# Mutating a minibinder against a DUF551 domain-containing protein

The target is a DUF551 domain-containing protein from a Magnetococcales bacterium.

Target sequence: MTQTEQSFKKKTLSELSKQFESWGFTDIRTPHLPEKHLPTRTVSGFHPDMTFKKHNVLFIVEVVSGGVLENDGNFDKWLVYSDRAKDVKGCFWILVPEGCKVEFVSKINDLYINASVHEL

Starting binder sequence: MKTAEELAEELADEVFRRLSRRFGRDDYDEDDFDDDGDLDADEYDELLELFFEAFRRFKRDNPDSDFNRDVLTYAFLRVERLLRRLLRRRKRR

Backbone model:
């Protein structure tokens, strides 16, 4: 992971975690904010960017700074997160840059990854 | 210029109107409040999808308005509460 990508994730997850806390989500975990939050638990050896809970629903969240081509190495773990969310009747959300939703939706559909894709 | 409270209520009302169509039309009844119903994953996915869709449209239509954390918090929590009421009444009918 590049230094620029690491900075992006820290900034974005810091803002998102505050918003999700305000929405009443609990047990917020992220490896990118170790001074404030516990790291996420592994899912088949991968650490999601963020997880949290509400009313026994688990939420797995990934944030990215680039488009589909820049994320070619991430789809294997997103399939794993998709499967975990399905197994526990939780959610998997992928937060993508403005303008990228359509290309990510097309790509994950081709790979049979179930996720809700939202633009930042 | 709309206040933060006005923006939050308009956003929440738009999202809830669309959720009501997705999950069925019901009479809204504030006197029969009961918030012990939990949303499931599918309901949270739909809530979030419609919330982001409406929020993106509201930002475009109100470029000078401040959609800060307080506005988004009020709007989301209001919609979530209304959705719980909607689904509880459906289950009891």
């Amino acid at each position: 992971m590049t230094q620029t990508e690491q900075s992006f994730k820290k900034k974005t997850l810091s803002e998102l975690s505050k918003q999700f806390e305000s929405w009443g989500f609990t047990d917020i975990r992220t490896p990118h904010l170790p001074e404030k939050h516990l790291p996420t638990r592994t899912v088949s050896g991968f650490h999601p960017d963020m997880t949290f809970k509400k009313h026994n629903v688990l939420f797995i969240v990934e944030v990215v700074s680039g488009g589909v081509l820049e994320n070619d190495g991430n789809f294997d773990k997103w399939l794993v997160y998709s499967d975990r969310a399905k197994d526990v009747k939780g959610c998997f959300w992928i937060l993508v840059p403005e303008g990228c939703k359509v290309e990510f939706v097309s790509k994950i559909n081709d790979l049979y990854i179930n996720a809700s894709v939202h633009e930042l | 210029m709309k206040t933060a409270e006005e923006l939050a209520e308009e956003l929440a009302d738009e999202v809830f109107r669309r959720l009501s169509r997705r999950f069925g039309r019901d009479d809204y009844d504030e006197d029969d409040f009961d918030d012990d119903g939990d949303l499931d994953a599918d309901e949270y996915d739909e809530l979030l999808e419609l919330f982001f869709e409406a929020f993106r449209r509201f930002k475009r239509d109100n470029p000078d308005s401040d959609f800060n954390r307080d506005v988004l918090t009020y709007a989301f929590l209001r919609v979530e509460r209304l959705l719980r009421r909607l689904l509880r009444r459906r289950k009891r009918r």

All structures and binding effects described here are computed predictions, not experimental measurements.

## 1. Phe76→Trp

Phe76, in binder helix 3, rests against the target's Trp23 and Phe25. Enlarging it to tryptophan is expected to make little difference, so the starting design remains the incumbent, the best so far. The bigger ring finds the same partners and no others, which suggests that there is room here but little to gain.

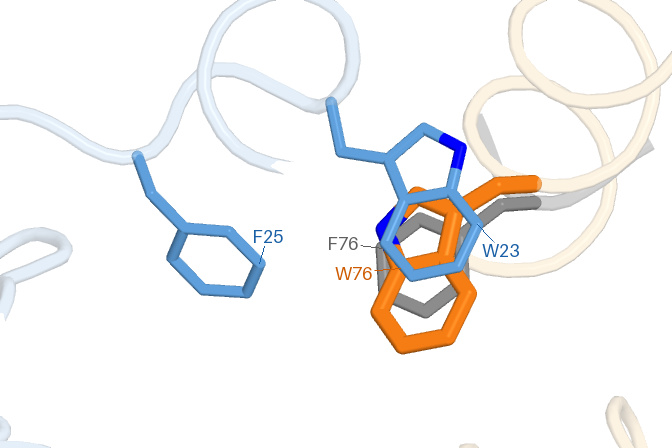
Phe76→Trp beside target Trp23 and Phe25, with the old side chain in gray, the new one in orange and target residues in blue. Here and below, any dashes link polar atoms that lie close in one sampled model; some don't hold up in repeat predictions, and the text doesn't count them.

## 2. Arg69→Glu

Arg69, in binder helix 3, lies along Lys18, Gln19 and Ser22 of a target helix. Reversing its charge is expected to hurt. Glu69 reaches only Ser22, and farther away the salt bridge from binder Glu49 to target Lys101 disappears. An acid might seem a natural neighbor for Lys18, but arginine's reach along the helix probably matters more.

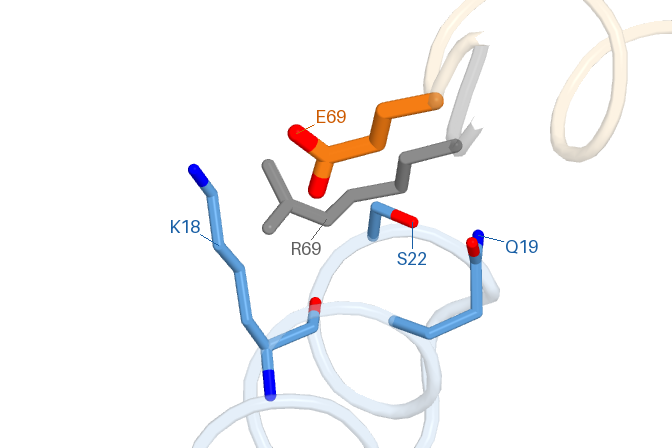
Arg69→Glu with target Lys18, Gln19 and Ser22.

## 3. Leu39→Asp + Leu48→Ala + Glu49→Ala

Binder loop residue Leu39 grazes target Val57. In helix 2, Leu48 contacts target Trp23, Trp93 and His118, while Glu49 touches His118 and pairs with target Lys101. Together the mutations are expected to hurt badly.

Asp39 has no lasting partner, Ala48 loses Trp23, and Ala49 cannot form the salt bridge. Binder Asp38 also lets go of target His55. Stripping both hydrophobic bulk and charge from helix 2 is a plausible cause, though the individual effects cannot be separated.

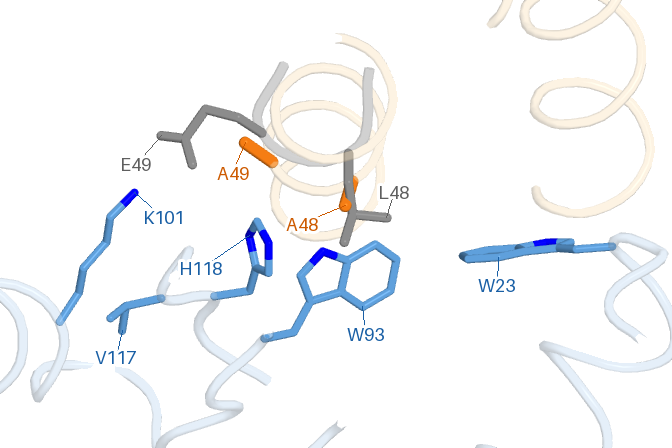
Leu48→Ala + Glu49→Ala with target Trp23, Trp93, Lys101, Val117 and His118.

## 4. Tyr44→Trp

Tyr44, in binder helix 2, leans on target Phe59. The swap is expected to be neutral and is not kept. Trp44 spreads onto target Phe25, Lys54 and Val57 as well, while binder Asp38 loses its hydrogen bond to target His55. The gain and loss may offset each other.

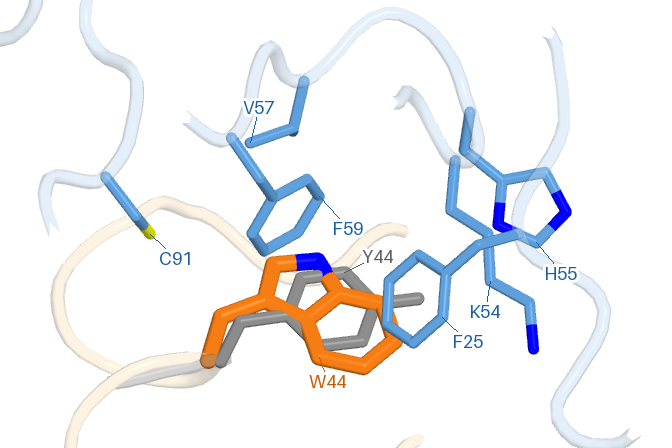
Tyr44→Trp among target residues including Phe25, Lys54, Val57 and Phe59.

## 5. Ala41→Tyr + Arg69→Asp + Leu77→Asn

Ala41, in binder helix 2, sits against target Gly90. In helix 3, Arg69 covers target Lys18, Gln19 and Ser22, and Leu77 touches target Trp23. This combination is expected to hurt severely.

The binder can no longer be placed reliably, so there are no new contacts to interpret. Crowding near Gly90, a short acid at position 69 and a polar amide against Trp23 could each contribute.

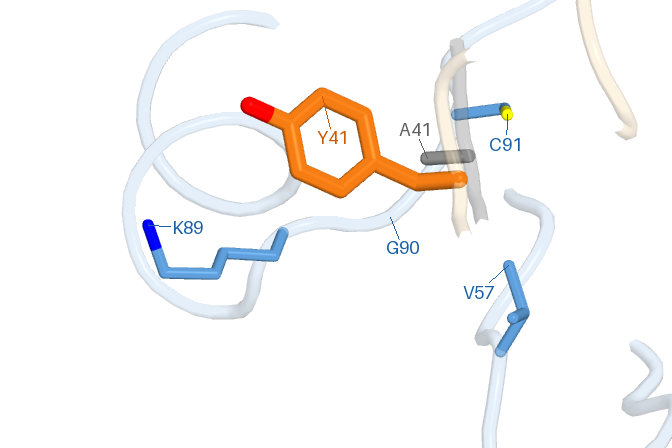
Ala41→Tyr with target Val57, Lys89, Gly90 and Cys91.

## 6. Glu49→Gln + Arg69→Met + Arg84→Lys

Binder Glu49 pairs with target Lys101, and Arg69 runs along target Lys18, Gln19 and Ser22. Arg84, in helix 3, hydrogen-bonds to target His55 near the like-charged Lys54. The set is expected to hurt.

Met69 keeps arginine's partners, but neutral Gln49 gives up the salt bridge and Lys84 only brushes His55. Binder Thr73 also loses its hydrogen bond to target Gln19. The loss of polar interactions is a likely cause, with no single mutation clearly responsible.

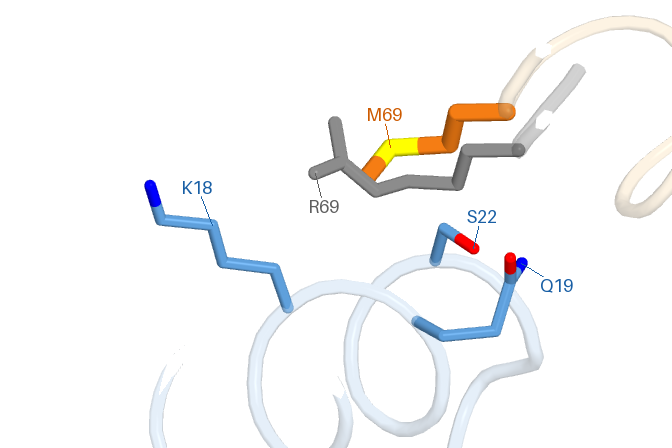
Arg69→Met with target Lys18, Gln19 and Ser22.

## 7. Arg69→Lys

This mutation keeps the binder's positive charge where Arg69 meets target Lys18, Gln19 and Ser22. It is expected to hurt. Lysine makes only glancing contact with those residues, so charge alone seems insufficient. Arginine's length and broad, flat guanidinium group may be what suits this surface.

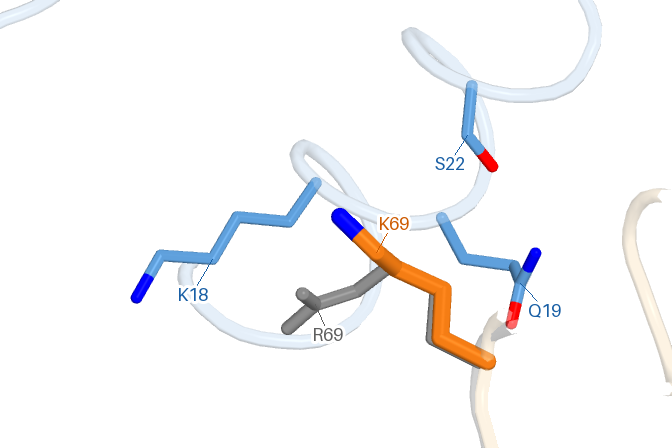
Arg69→Lys with target Lys18, Gln19 and Ser22.

## 8. Ala41→Leu

The methyl group of binder Ala41 touches Gly90 in a target loop. Leucine here is expected to hurt. It adds contact with target Val57, but the rest of helix 2 changes partners: binder Glu49 and Phe52 come off target His118, and Leu48 trades target Trp23 for Phe20. A small residue probably lets the helix sit closer, which would also fit the design containing Tyr41.

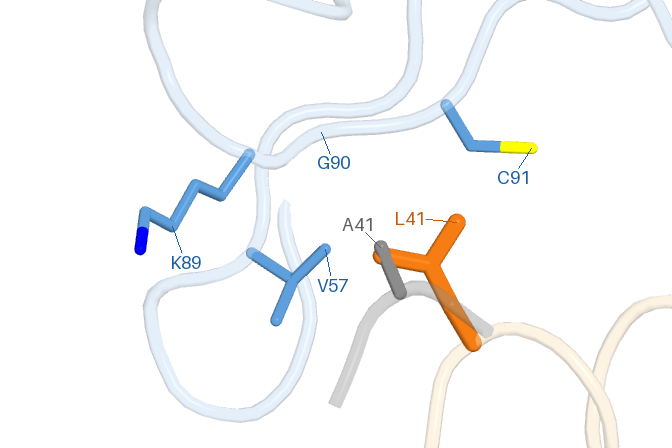
Ala41→Leu with target Val57, Lys89, Gly90 and Cys91.

## 9. Asp38→Tyr

Asp38, in a binder loop, touches and hydrogen-bonds to target His55. Tyrosine is expected neither to help nor to hurt, and the incumbent stands. Tyr38 still lies against His55, although neither it nor binder Arg84 now hydrogen-bonds there. Ring packing may compensate, or these bonds may be worth little.

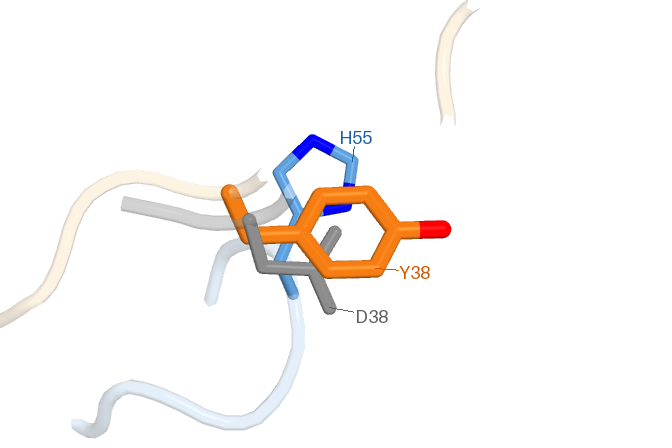
Asp38→Tyr beside target His55.

## 10. Asp38→Glu + Asp45→Asn + Arg69→Leu

Binder Asp38 hydrogen-bonds to target His55, and Asp45, in helix 2, to target Trp93 and Ser116. Arg69 spans target Lys18, Gln19 and Ser22. Changing all three is expected to hurt.

Glu38 shifts its hydrogen bond to target Asn56, Asn45 preserves aspartate's bonds and touches target Cys91, and Leu69 loses Lys18. Given the earlier single mutations, removing Arg69 is the leading suspect, though this design does not isolate it.

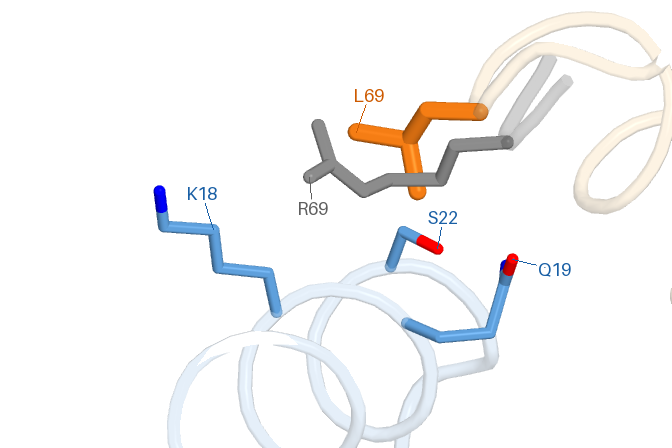
Arg69→Leu with target Lys18, Gln19 and Ser22.

## 11. Phe55→Met

Phe55, in binder helix 2, makes no consistent contact with the target. Methionine is expected to help, and this design becomes the incumbent.

Met55 has no regular target partner either. Elsewhere, binder Leu48 loses target Trp23 and His118, and Arg84 loses its hydrogen bond to target His55, so the contacts do not explain the gain. A flexible side chain might let the binder's own helices settle differently.

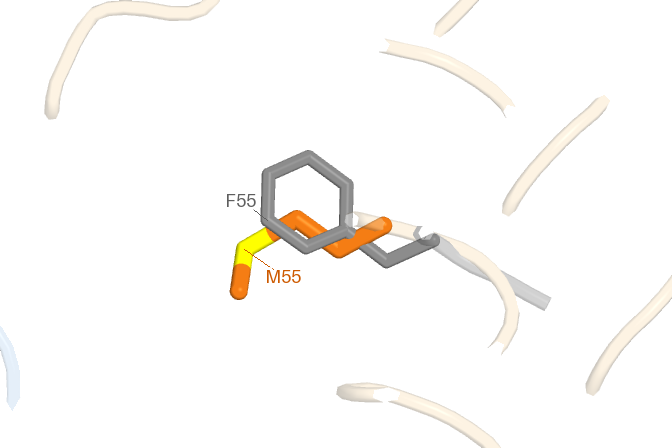
Phe55→Met, with no target residue near enough to draw.

## 12. Phe23→Tyr + Asp45→Asn + Phe76→Trp

The binder's Phe23, in helix 1, has no stable target contact. Its Asp45 touches target Cys91 and hydrogen-bonds to Trp93 and Ser116, while its Phe76 meets target Trp23 and Phe25. Relative to the Met55 incumbent, little change is expected, and the mutations are dropped.

Each new residue behaves like its predecessor. Asn45 again preserves the hydrogen bonds, suggesting that this position may not need a charge.

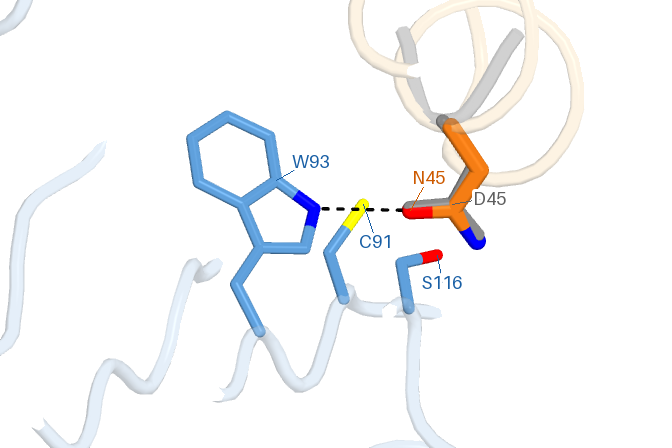
Asp45→Asn with target Cys91, Trp93 and Ser116.

## 13. Leu48→Phe + Phe52→Leu + Phe76→Trp

In the incumbent's helix 2, Leu48 touches only target Trp93, and Phe52 rests on target His118. Phe76, in helix 3, meets target Trp23 and Phe25. These mutations are expected to help, and all three join Met55 in the new incumbent.

Phe48 reaches across target Phe20, Trp23, Trp93, Leu95 and His118, while Leu52 and Trp76 keep the old partners. Binder Glu49 gains a hydrogen bond to His118. Filling this largely aromatic patch with a ring is an appealing explanation, perhaps with the smaller Leu52 making room one turn away, but Phe48 is never tested alone.

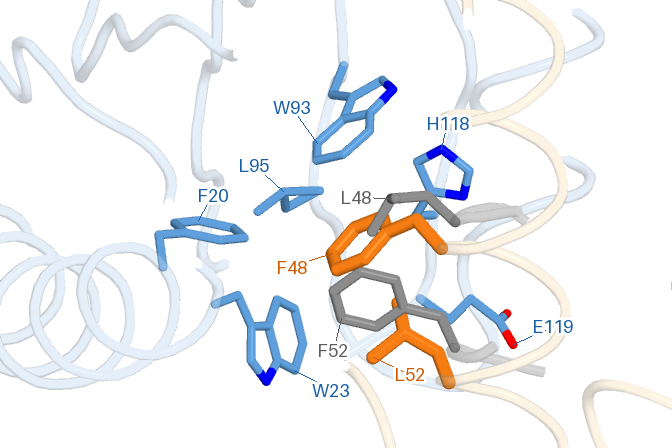
Leu48→Phe + Phe52→Leu with target Phe20, Trp23, Trp93, Leu95, His118 and Glu119.

## 14. Asp38→Glu

Binder Asp38 still touches and hydrogen-bonds to target His55. Lengthening the acid is expected to have no real effect, so aspartate stays. Glu38 makes the same contacts, presumably because the loop can absorb an extra methylene group.

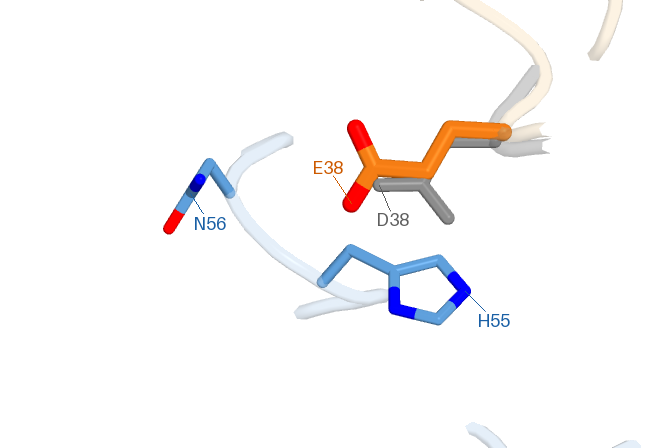
Asp38→Glu with target His55 and Asn56.

## 15. Phe51→Tyr + Leu52→Arg + Thr73→Leu

In binder helix 2, Phe51 contacts target Trp23 and Leu52 contacts target His118. Thr73, in helix 3, hydrogen-bonds to target Gln19 and touches Ser22. The combination is expected to hurt greatly.

No dependable arrangement of the complex emerges, so any reason is conjecture. Tyr51 and Arg52 bring a hydroxyl and a charge toward the aromatic patch, where burial could be costly, and leucine cannot replace threonine's side-chain hydrogen bond.

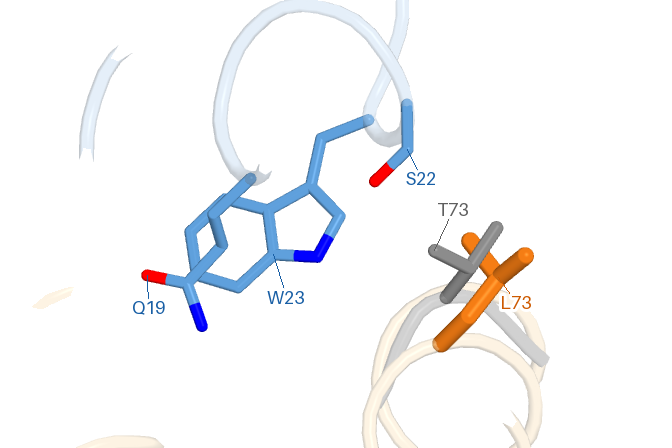
Thr73→Leu with target Gln19, Ser22 and Trp23.

## 16. Lys91→Arg

Lys91, near the end of binder helix 3, has no persistent target partner. Arginine is expected to leave binding about the same and is not adopted. It also stays off the target, which likely explains why this conservative swap matters so little.

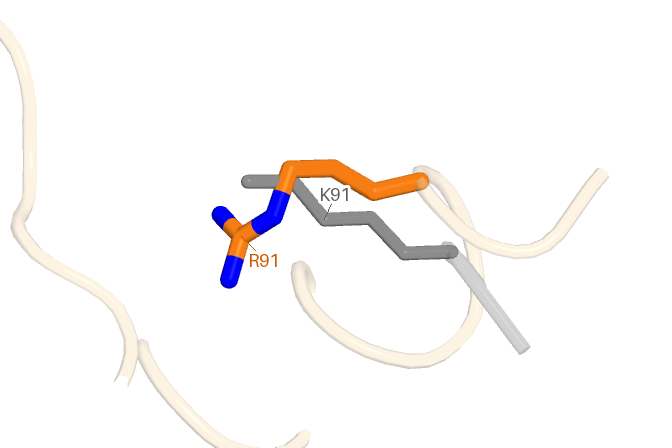
Lys91→Arg, with no target residue within drawing range.

## The final design and what the target favors

Design 13 is the best overall, carrying Leu48→Phe + Phe52→Leu + Phe55→Met + Phe76→Trp. Together these mutations are expected to help greatly relative to the start, and the interface is predicted with confidence.

Final binder sequence: MKTAEELAEELADEVFRRLSRRFGRDDYDEDDFDDDGDLDADEYDELFELFLEAMRRFKRDNPDSDFNRDVLTYAWLRVERLLRRLLRRRKRR

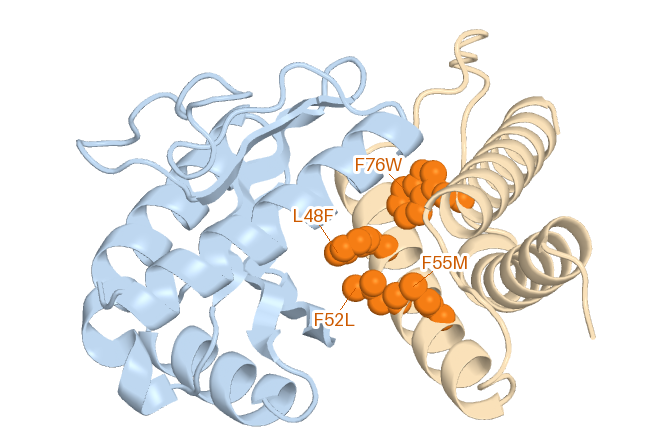
The final complex, with the target in pale blue, the binder in pale orange and side chains that differ from the start as orange spheres.

The predictions favor a binder whose helices 2 and 3 cover the target's aromatic surface around Trp23 and Trp93 with hydrophobic side chains. In the best model, binder Phe48 fills this patch with Leu52 alongside, Phe51 and Leu77 flank target Trp23, and Tyr44 extends the cover to target Phe59. Position 76 accepts phenylalanine or tryptophan. Away from direct contact, methionine is preferred over phenylalanine at 55.

Around this core, the predictions favor arginine at binder position 69, a small residue at 41, and aspartate or asparagine at 45 to hydrogen-bond with target Trp93 and Ser116. The best model also holds binder Thr73 against target Gln19, with salt bridges from binder Glu49, Arg56 and Glu80 to target Lys101, Glu119 and Lys54, respectively. Binder position 38 tolerates aspartate, glutamate or tyrosine.

The clearest things to avoid in the binder are replacing Arg69, even with lysine, and adding bulk at 41. On the evidence of combined mutations only, the predictions also disfavor trimming 48 and 49 to alanine, removing the charge at 49 or the hydroxyl at 73, and putting more polar side chains at 51, 52 or 77.